# Substitutions in a nanobody against single-stranded DNA-binding protein

The target is single-stranded DNA-binding protein: MMNRVVLIGRLTKEPELYYTKQGVAYARICVAVNRGFRNSLGEQQVDFINCVVWRKSAENVTEYCKKGSLVGITGRIQTSNYDDEQGKRIYRTEVVIESITFLERRREGAL

The starting nanobody, numbered sequentially along its chain: EVQLVESGGGLVQAGGSLRLFCAASGFTFSKYDMAWLRQAPGKRREWVATILSSGTTYYADSVKDRFTISRDNAKNTVSLQMNSLKPEDTAIYFCARWKNTYDDDNYAEIDYWGQGTQVTVSS

Structure prediction before any mutation:
Amino acid sequence: MMNRVVLIGRLTKEPELYYTKQGVAYARICVAVNRGFRNSLGEQQVDFINCVVWRKSAENVTEYCKKGSLVGITGRIQTSNYDDEQGKRIYRTEVVIESITFLERRREGAL
Amino acid sequence: EVQLVESGGGLVQAGGSLRLFCAASGFTFSKYDMAWLRQAPGKRREWVATILSSGTTYYADSVKDRFTISRDNAKNTVSLQMNSLKPEDTAIYFCARWKNTYDDDNYAEIDYWGQGTQVTVSS
């Protein structure tokens, strides 16, 4: 069945590398994607899209990207859930990144 | 409040051994999966080993057959026995707790970290 996401946007925070219990690397990133129009109040609308990236791509993202980095993403939507310490079910919807392209090389000016 | 306190680090010669300890408090230790991670100078933190509440263990390839993770639920401790140490094992070692999760996609997150203990392996 068809499940495909294509995004261009900027990371909202510094990416951080994590591991599964079996040692598989991953990173969760949030990508800010501007909408192509302003709302009725003249405000720029932004979508904040939660993504996960795995294995070598996760290592690359955490090594080469920073807060504000411009990236191009293809992937698929995936849902999951877990219970917290009090037994409350927490639901998660995210883009599982299949390819990521870093769309800027060097910053011009101070970091 | 959750606390993880590592100890047992130090200076050791290559080929030697060390045992690290992690004292856990502030949660029902026996219900949680635990891990050791490490961070070498100038490198990102890397996963070393996991021990599940069931006692099942997993190891990074770089430490397999040299390191042993264990737990003592009566004492609320996680241990890491490190044998045949190499200079490449030099790092700050962190005890960590996995979130207690019900996740059908194998997603897991660490929610608490210790402050770390330094291990230095000289040639």

All structures and outcomes here are computed rather than measured, and real binding may differ.

## Y102D and D105E

What happens when the binder's CDR3 loop takes Y102D and D105E?

Result: The pair is predicted to be neutral, so the starting design remains the baseline. Binder Y102 rests against target D83 and R89, whereas D102 puts a negative charge near D83. Binder D105 only grazes the target, and E105 finds no stable partner. Neither original side chain seems essential here.

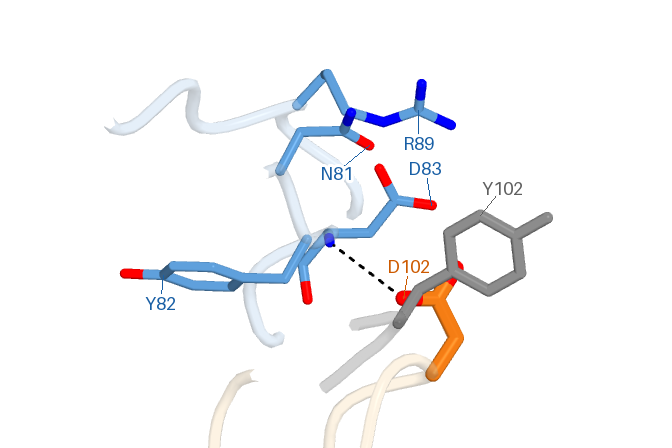
Y102D, with the old side chain in gray, the new one in orange, and target N81, Y82, D83 and R89 in blue. Each close-up shows one of several predicted models, with close polar atoms joined by dashes; the discussion ignores those that don't recur across predictions.

## W98Y and Y102D

What if Y102D comes with W98Y instead?

Result: This mutant is also predicted to be neutral. Binder W98 lies against target Y19, T20 and K21. Tyrosine keeps the packing with T20 and K21 and hydrogen bonds to the backbone of Y19 and T20, so one aromatic ring may stand in for another. Binder D102 only brushes target N81.

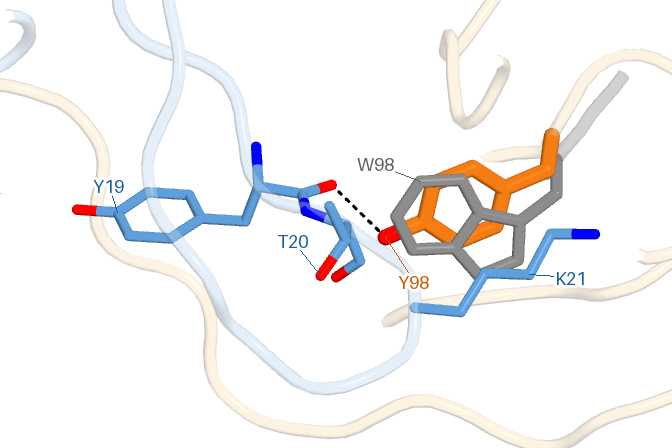
W98Y beside target Y19, T20 and K21.

## T50L

How does the binder respond to T50L in CDR2?

Result: By the model, it is far less likely to bind. Binder T50 touches target K21 and hydrogen bonds to its backbone, while the mutant cannot be placed reliably. Leucine lacks the hydroxyl and is bulkier, so a lost bond, crowding or both could be responsible.

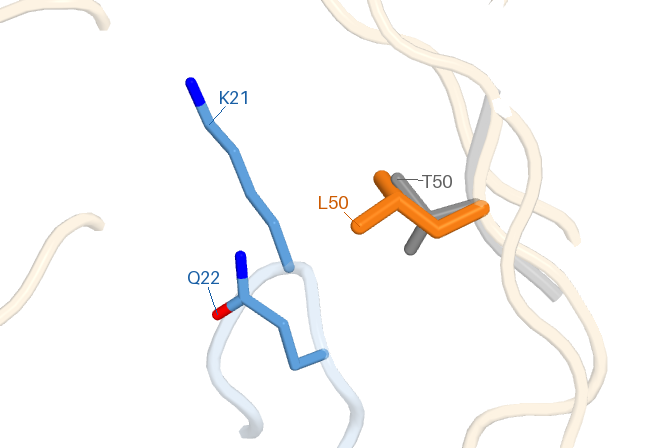
T50L laid onto the baseline's pose, near target K21 and Q22.

## D33E

What does lengthening a CDR1 acid with D33E do?

Result: The prediction is neutral. Both versions of binder residue 33 sit against target K21 and form a salt bridge with it, suggesting that this charge pair tolerates an extra methylene.

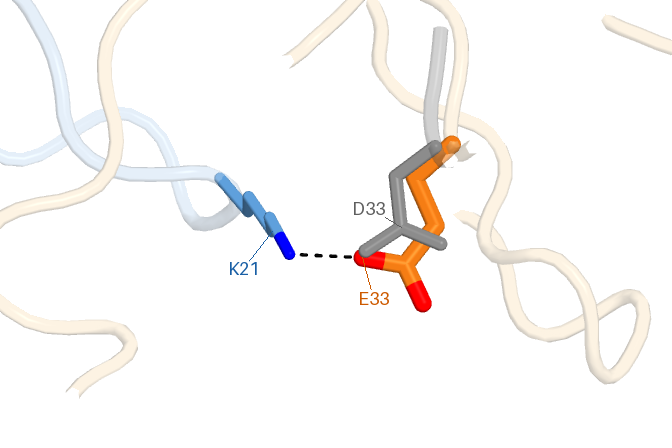
D33E next to target K21.

## Y32I

And next door, what is the effect of Y32I?

Result: The mutant is about as likely to bind, by the model. Binder Y32 contacts and hydrogen bonds to target E85, while isoleucine makes no lasting contact. That interaction appears dispensable, a reminder that a modelled hydrogen bond need not contribute much.

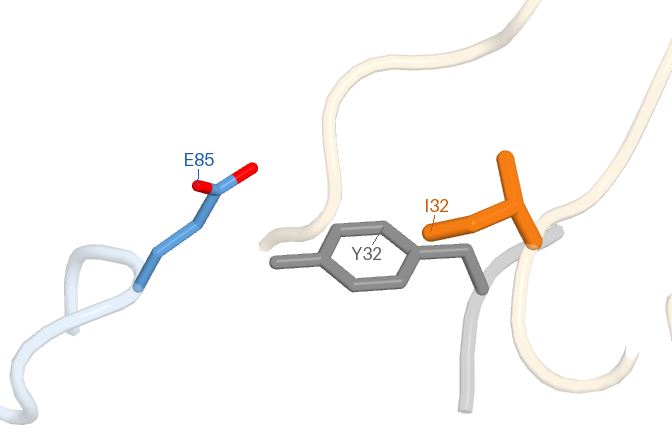
Y32I near target E85.

## S53V and W98Y

How does W98Y fare alongside S53V in CDR2?

Result: The combination is predicted to be neutral. Binder residue 53 has no steady partner as either serine or valine. Y98 now packs only against target K21, and binder R45 loses a backbone hydrogen bond to target Y19. Binder Y107 gains contact with target V52, which may partly compensate.

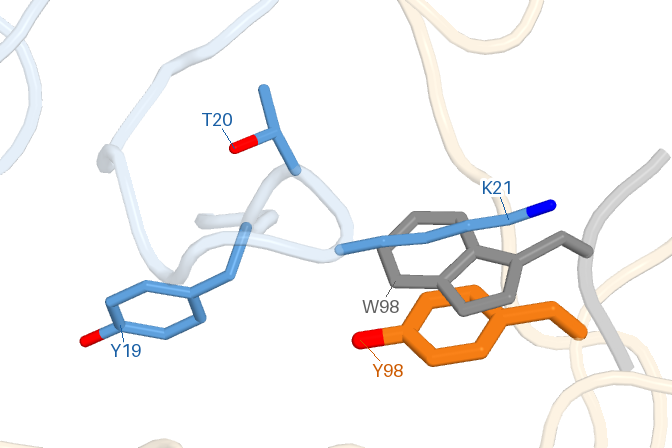
W98Y with target Y19, T20 and K21.

## Y107T

What follows when Y107T swaps a CDR3 ring for a small polar side chain?

Result: The substitution is predicted to be beneficial, and this mutant becomes the baseline. Binder Y107 only skims the target, whereas threonine settles against target Y26, R28 and W54. Binder D104 gains packing with target S80 and hydrogen bonds to the backbone of N81, and binder D111 no longer sits near the like charge of target E85. Removing the ring may let the loop seat more closely.

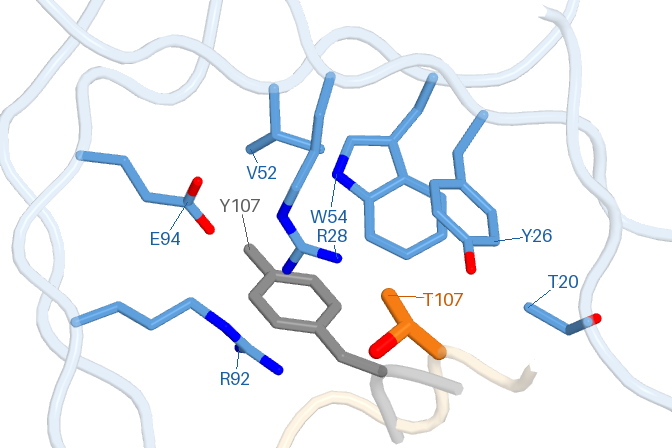
Y107T among target residues including Y26, R28 and W54.

## W98D and D105S

On this baseline, what do W98D and D105S do together?

Result: They are predicted to be strongly deleterious, and no dependable binding arrangement emerges. The substitutions remove both the ring that covers target Y19 to K21 and the acid that pairs with target R28 and R92. This mutant cannot separate the two losses.

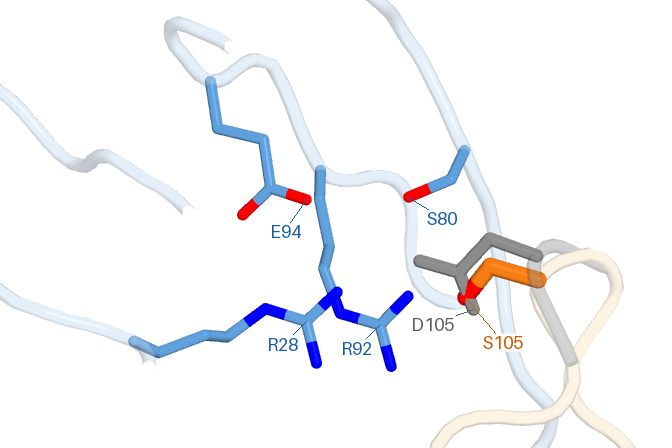
D105S with target R28, S80, R92 and E94.

## W98V

What about W98V alone?

Result: Binding becomes far less likely, by the model, which finds no convincing placement for the mutant. Valine is hydrophobic but probably too small to span target Y19, T20 and K21 as tryptophan does. Since tyrosine is tolerated in earlier mutants, a broad ring seems to matter.

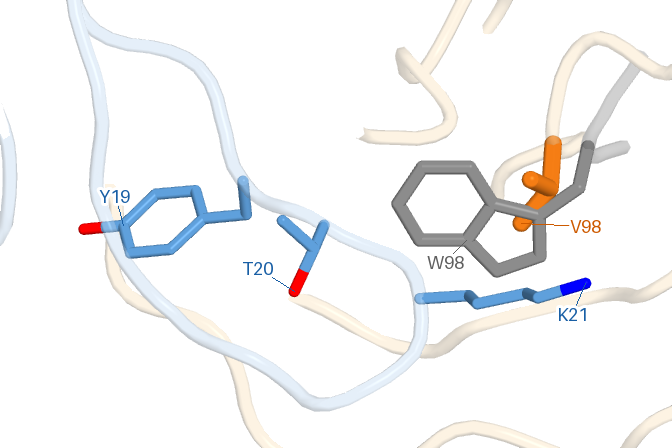
W98V beside target Y19, T20 and K21.

## T107V

T107V exchanges a hydroxyl for a methyl at nearly constant size. What is the effect?

Result: It is predicted to be deleterious. Valine keeps contact with target W54 but loses Y26 and R28. Binder D105 also loses its salt bridge to target R28, and both it and D104 come away from target S80. Threonine's polarity apparently suits this partly charged surface.

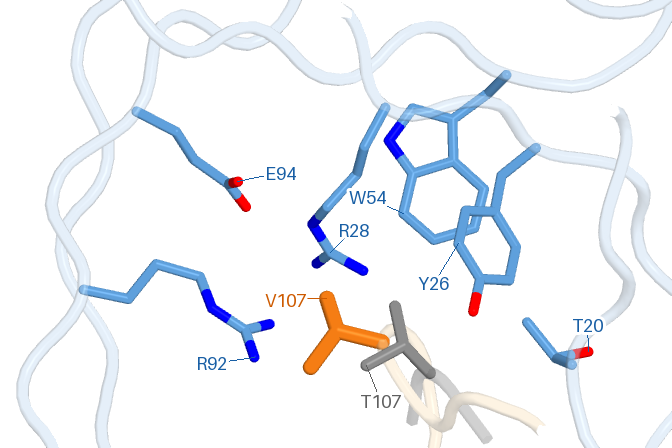
T107V amid target residues including Y26, R28 and W54.

## W98D and Y102D

What if two binder aromatics become acids, through W98D and Y102D?

Result: The model rates the pair strongly deleterious and gives no trustworthy complex. In the baseline, binder W98 covers target Y19 to K21, and Y102 leans on target D83 and R89. Y102D is tolerated in earlier pairs, so suspicion falls on W98D, although the baseline has since changed.

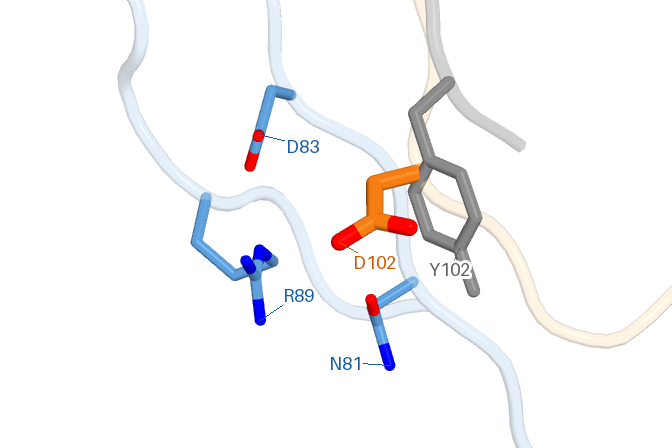
Y102D near target N81, D83 and R89.

## K99A and N106T

How do K99A and N106T affect CDR3?

Result: The mutant is less likely to bind, by the model. Binder residue 99 only grazes target K21 before and after. Binder N106 hydrogen bonds to target Q22, a link that the shorter threonine does not make, and binder D103 loses its hold on target Y82 and R92. The contacts point toward N106T without excluding K99A.

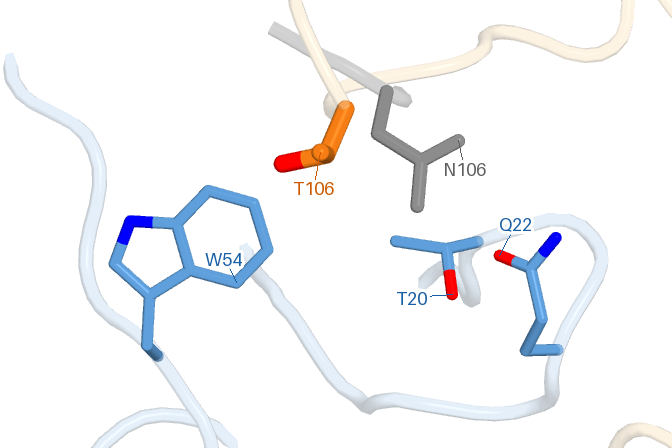
N106T with target T20, Q22 and W54.

## W98F and T107I

What comes of combining W98F with T107I?

Result: The predicted effect is deleterious. Binder F98 retains target T20 and K21 but loses Y19, while I107 retains target Y26 and W54 but loses R28. As with T107V, the salt bridge from binder D105 to target R28 disappears. This fits a preference for polarity at 107, though the smaller ring at 98 may also cost something.

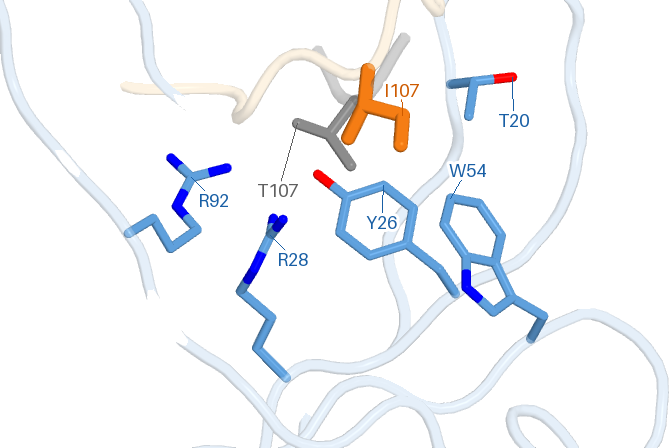
T107I among target residues including Y26, R28 and W54.

## T101Y and Y102H

What happens with the neighbouring substitutions T101Y and Y102H?

Result: Together they make binding less likely, by the model. Binder Y101, like the threonine before it, hardly reaches the target. H102 loses the tyrosine's packing and the backbone hydrogen bond with target D83, and binder D104 loses its bonds to target N81. A salt bridge gained between binder R97 and target E85 apparently cannot offset the disturbed backbone pairing.

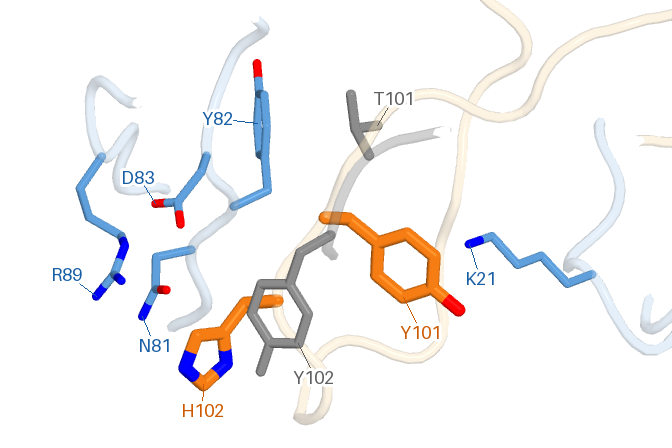
T101Y and Y102H with target residues including N81, Y82, D83 and R89.

## N106F

How does the loop respond when N106F replaces an amide with a ring?

Result: The substitution is predicted to be deleterious. Binder F106 gives up the hydrogen bond to target Q22, lies against W54, and forms backbone hydrogen bonds to R28 and R92. However, the binder shifts, breaking its D103 salt bridge to target R92 and its D104 backbone pairing with target N81. The new contacts seem to come at the expense of more useful ones.

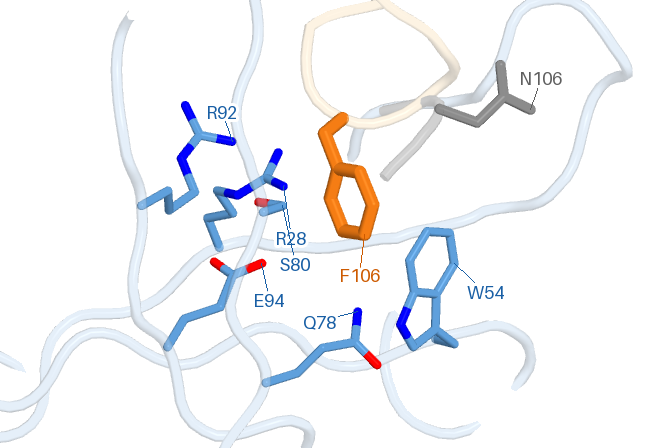
N106F, with the old binder laid onto the new pose, near target residues including R28, W54 and R92.

## L52Q

Back in CDR2, what does L52Q do?

Result: By the model, the mutant is less likely to bind. Binder L52 presses against target K21, whereas glutamine merely brushes target Q22. Lysine has a long hydrocarbon stem beneath its charge, which leucine probably covers better than a polar amide can.

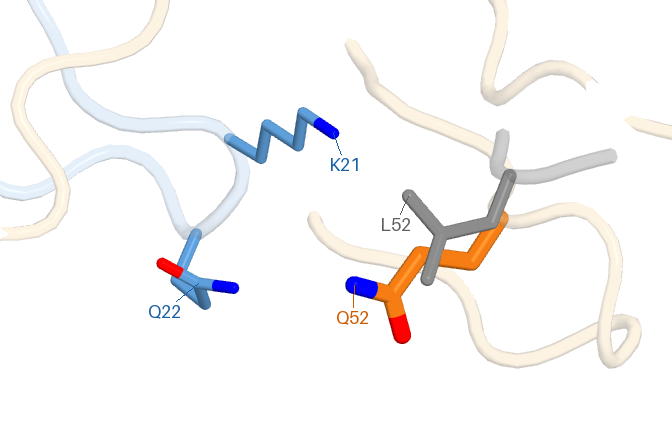
L52Q beside target K21 and Q22.

## Y102N and T107Q

What if CDR3 gains two amides, through Y102N and T107Q?

Result: The pair is predicted to be beneficial, and both substitutions enter the baseline. Binder Q107 stays against target Y26 and W54, adds a backbone hydrogen bond to Y26, and hydrogen bonds to R28 and E94. An amide both donates and accepts hydrogen bonds, which suits these oppositely charged partners.

Binder N102 makes only glancing contact. Binder D105 trades its salt bridges for a hydrogen bond to target Q78, while binder E109 pairs with target R28. The contacts suggest that Q107 drives the gain, but neither substitution is tested alone.

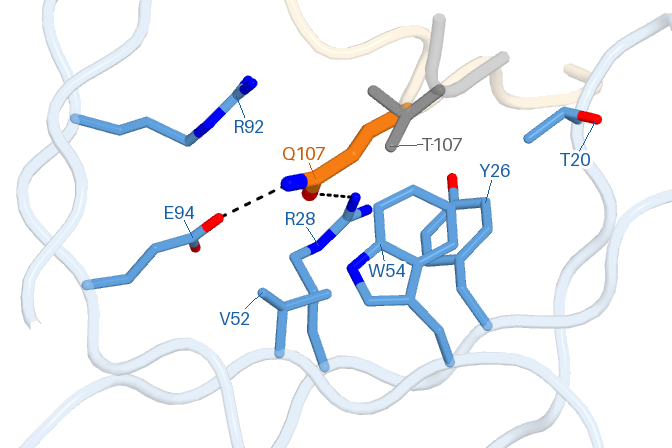
T107Q among target residues including Y26, R28, W54 and E94.

## L52Q with N102 and Q107 in place

How does L52Q behave on this baseline?

Result: Here it is predicted to be strongly deleterious. Glutamine again gives up leucine's packing, only skimming target K21 and Q22. In CDR3, binder D103 loses its salt bridge to target R92, and binder D104 its backbone pairing with target N81. Packing at 52 may therefore help position the whole binder.

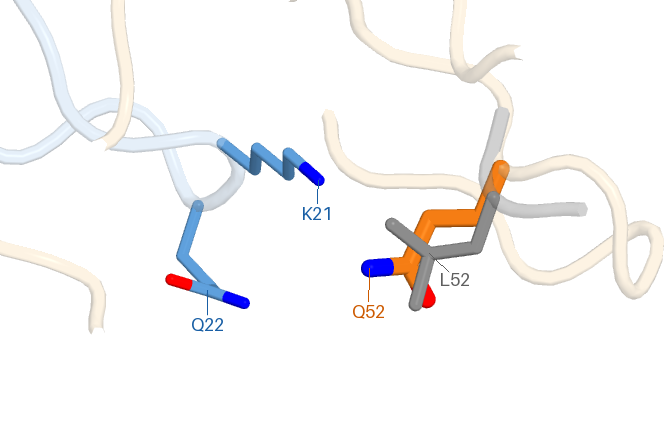
L52Q with target K21 and Q22.

## D33E and L52V

What happens when D33E is joined by L52V?

Result: The model makes binding far less likely and cannot settle on a complex. Binder D33 and L52 both contact target K21 in the baseline. D33E alone is neutral in the starting design, so valine's shorter reach is the likelier cause, though the substitutions may interact.

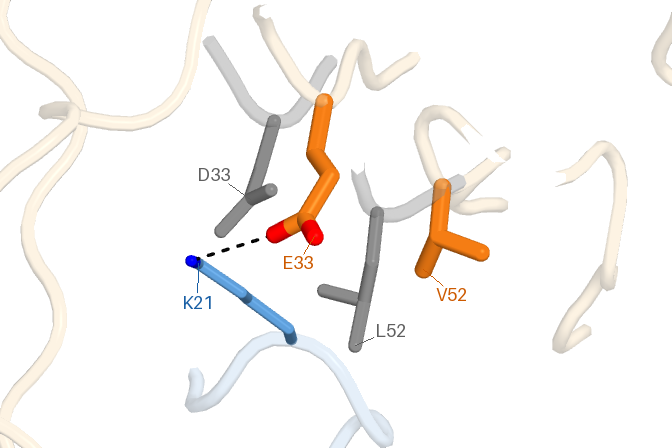
D33E and L52V around target K21.

## What this target wants from a binder

The best design carries Y102N and Y107Q relative to the start: EVQLVESGGGLVQAGGSLRLFCAASGFTFSKYDMAWLRQAPGKRREWVATILSSGTTYYADSVKDRFTISRDNAKNTVSLQMNSLKPEDTAIYFCARWKNTNDDDNQAEIDYWGQGTQVTVSS

By the model, it is far more likely to bind than the starting nanobody, although confidence in its interface is moderate.

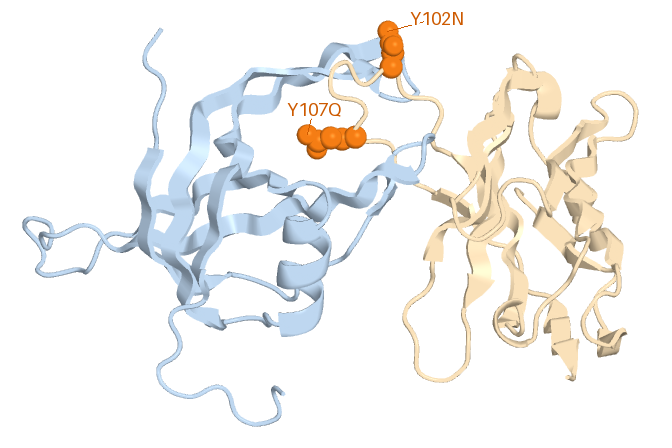
The final complex, with the target in pale blue, the binder in pale orange, and the side chains of N102 and Q107 as orange spheres.

The predictions favor enclosing target K21 with an acid at binder position 33, a small hydrogen-bonding threonine at 50, leucine at 52 and a broad aromatic at 98, either tryptophan or possibly tyrosine. Against target Y26, R28, W54 and E94, they favor a polar, non-aromatic residue at 107, with glutamine alongside N102 faring best. They also favor keeping binder N106 for target Q22, binder D103 for target R92, and the backbone pairing of binder D104 with target N81, although 103 and 104 are never substituted directly.

Binder positions 32 and 53 appear more permissive, as does 102 in some combinations. The predictions argue against valine or aspartate at 98, leucine at 50, a polar or shorter residue at 52, phenylalanine at 106 and a purely aliphatic side chain at 107.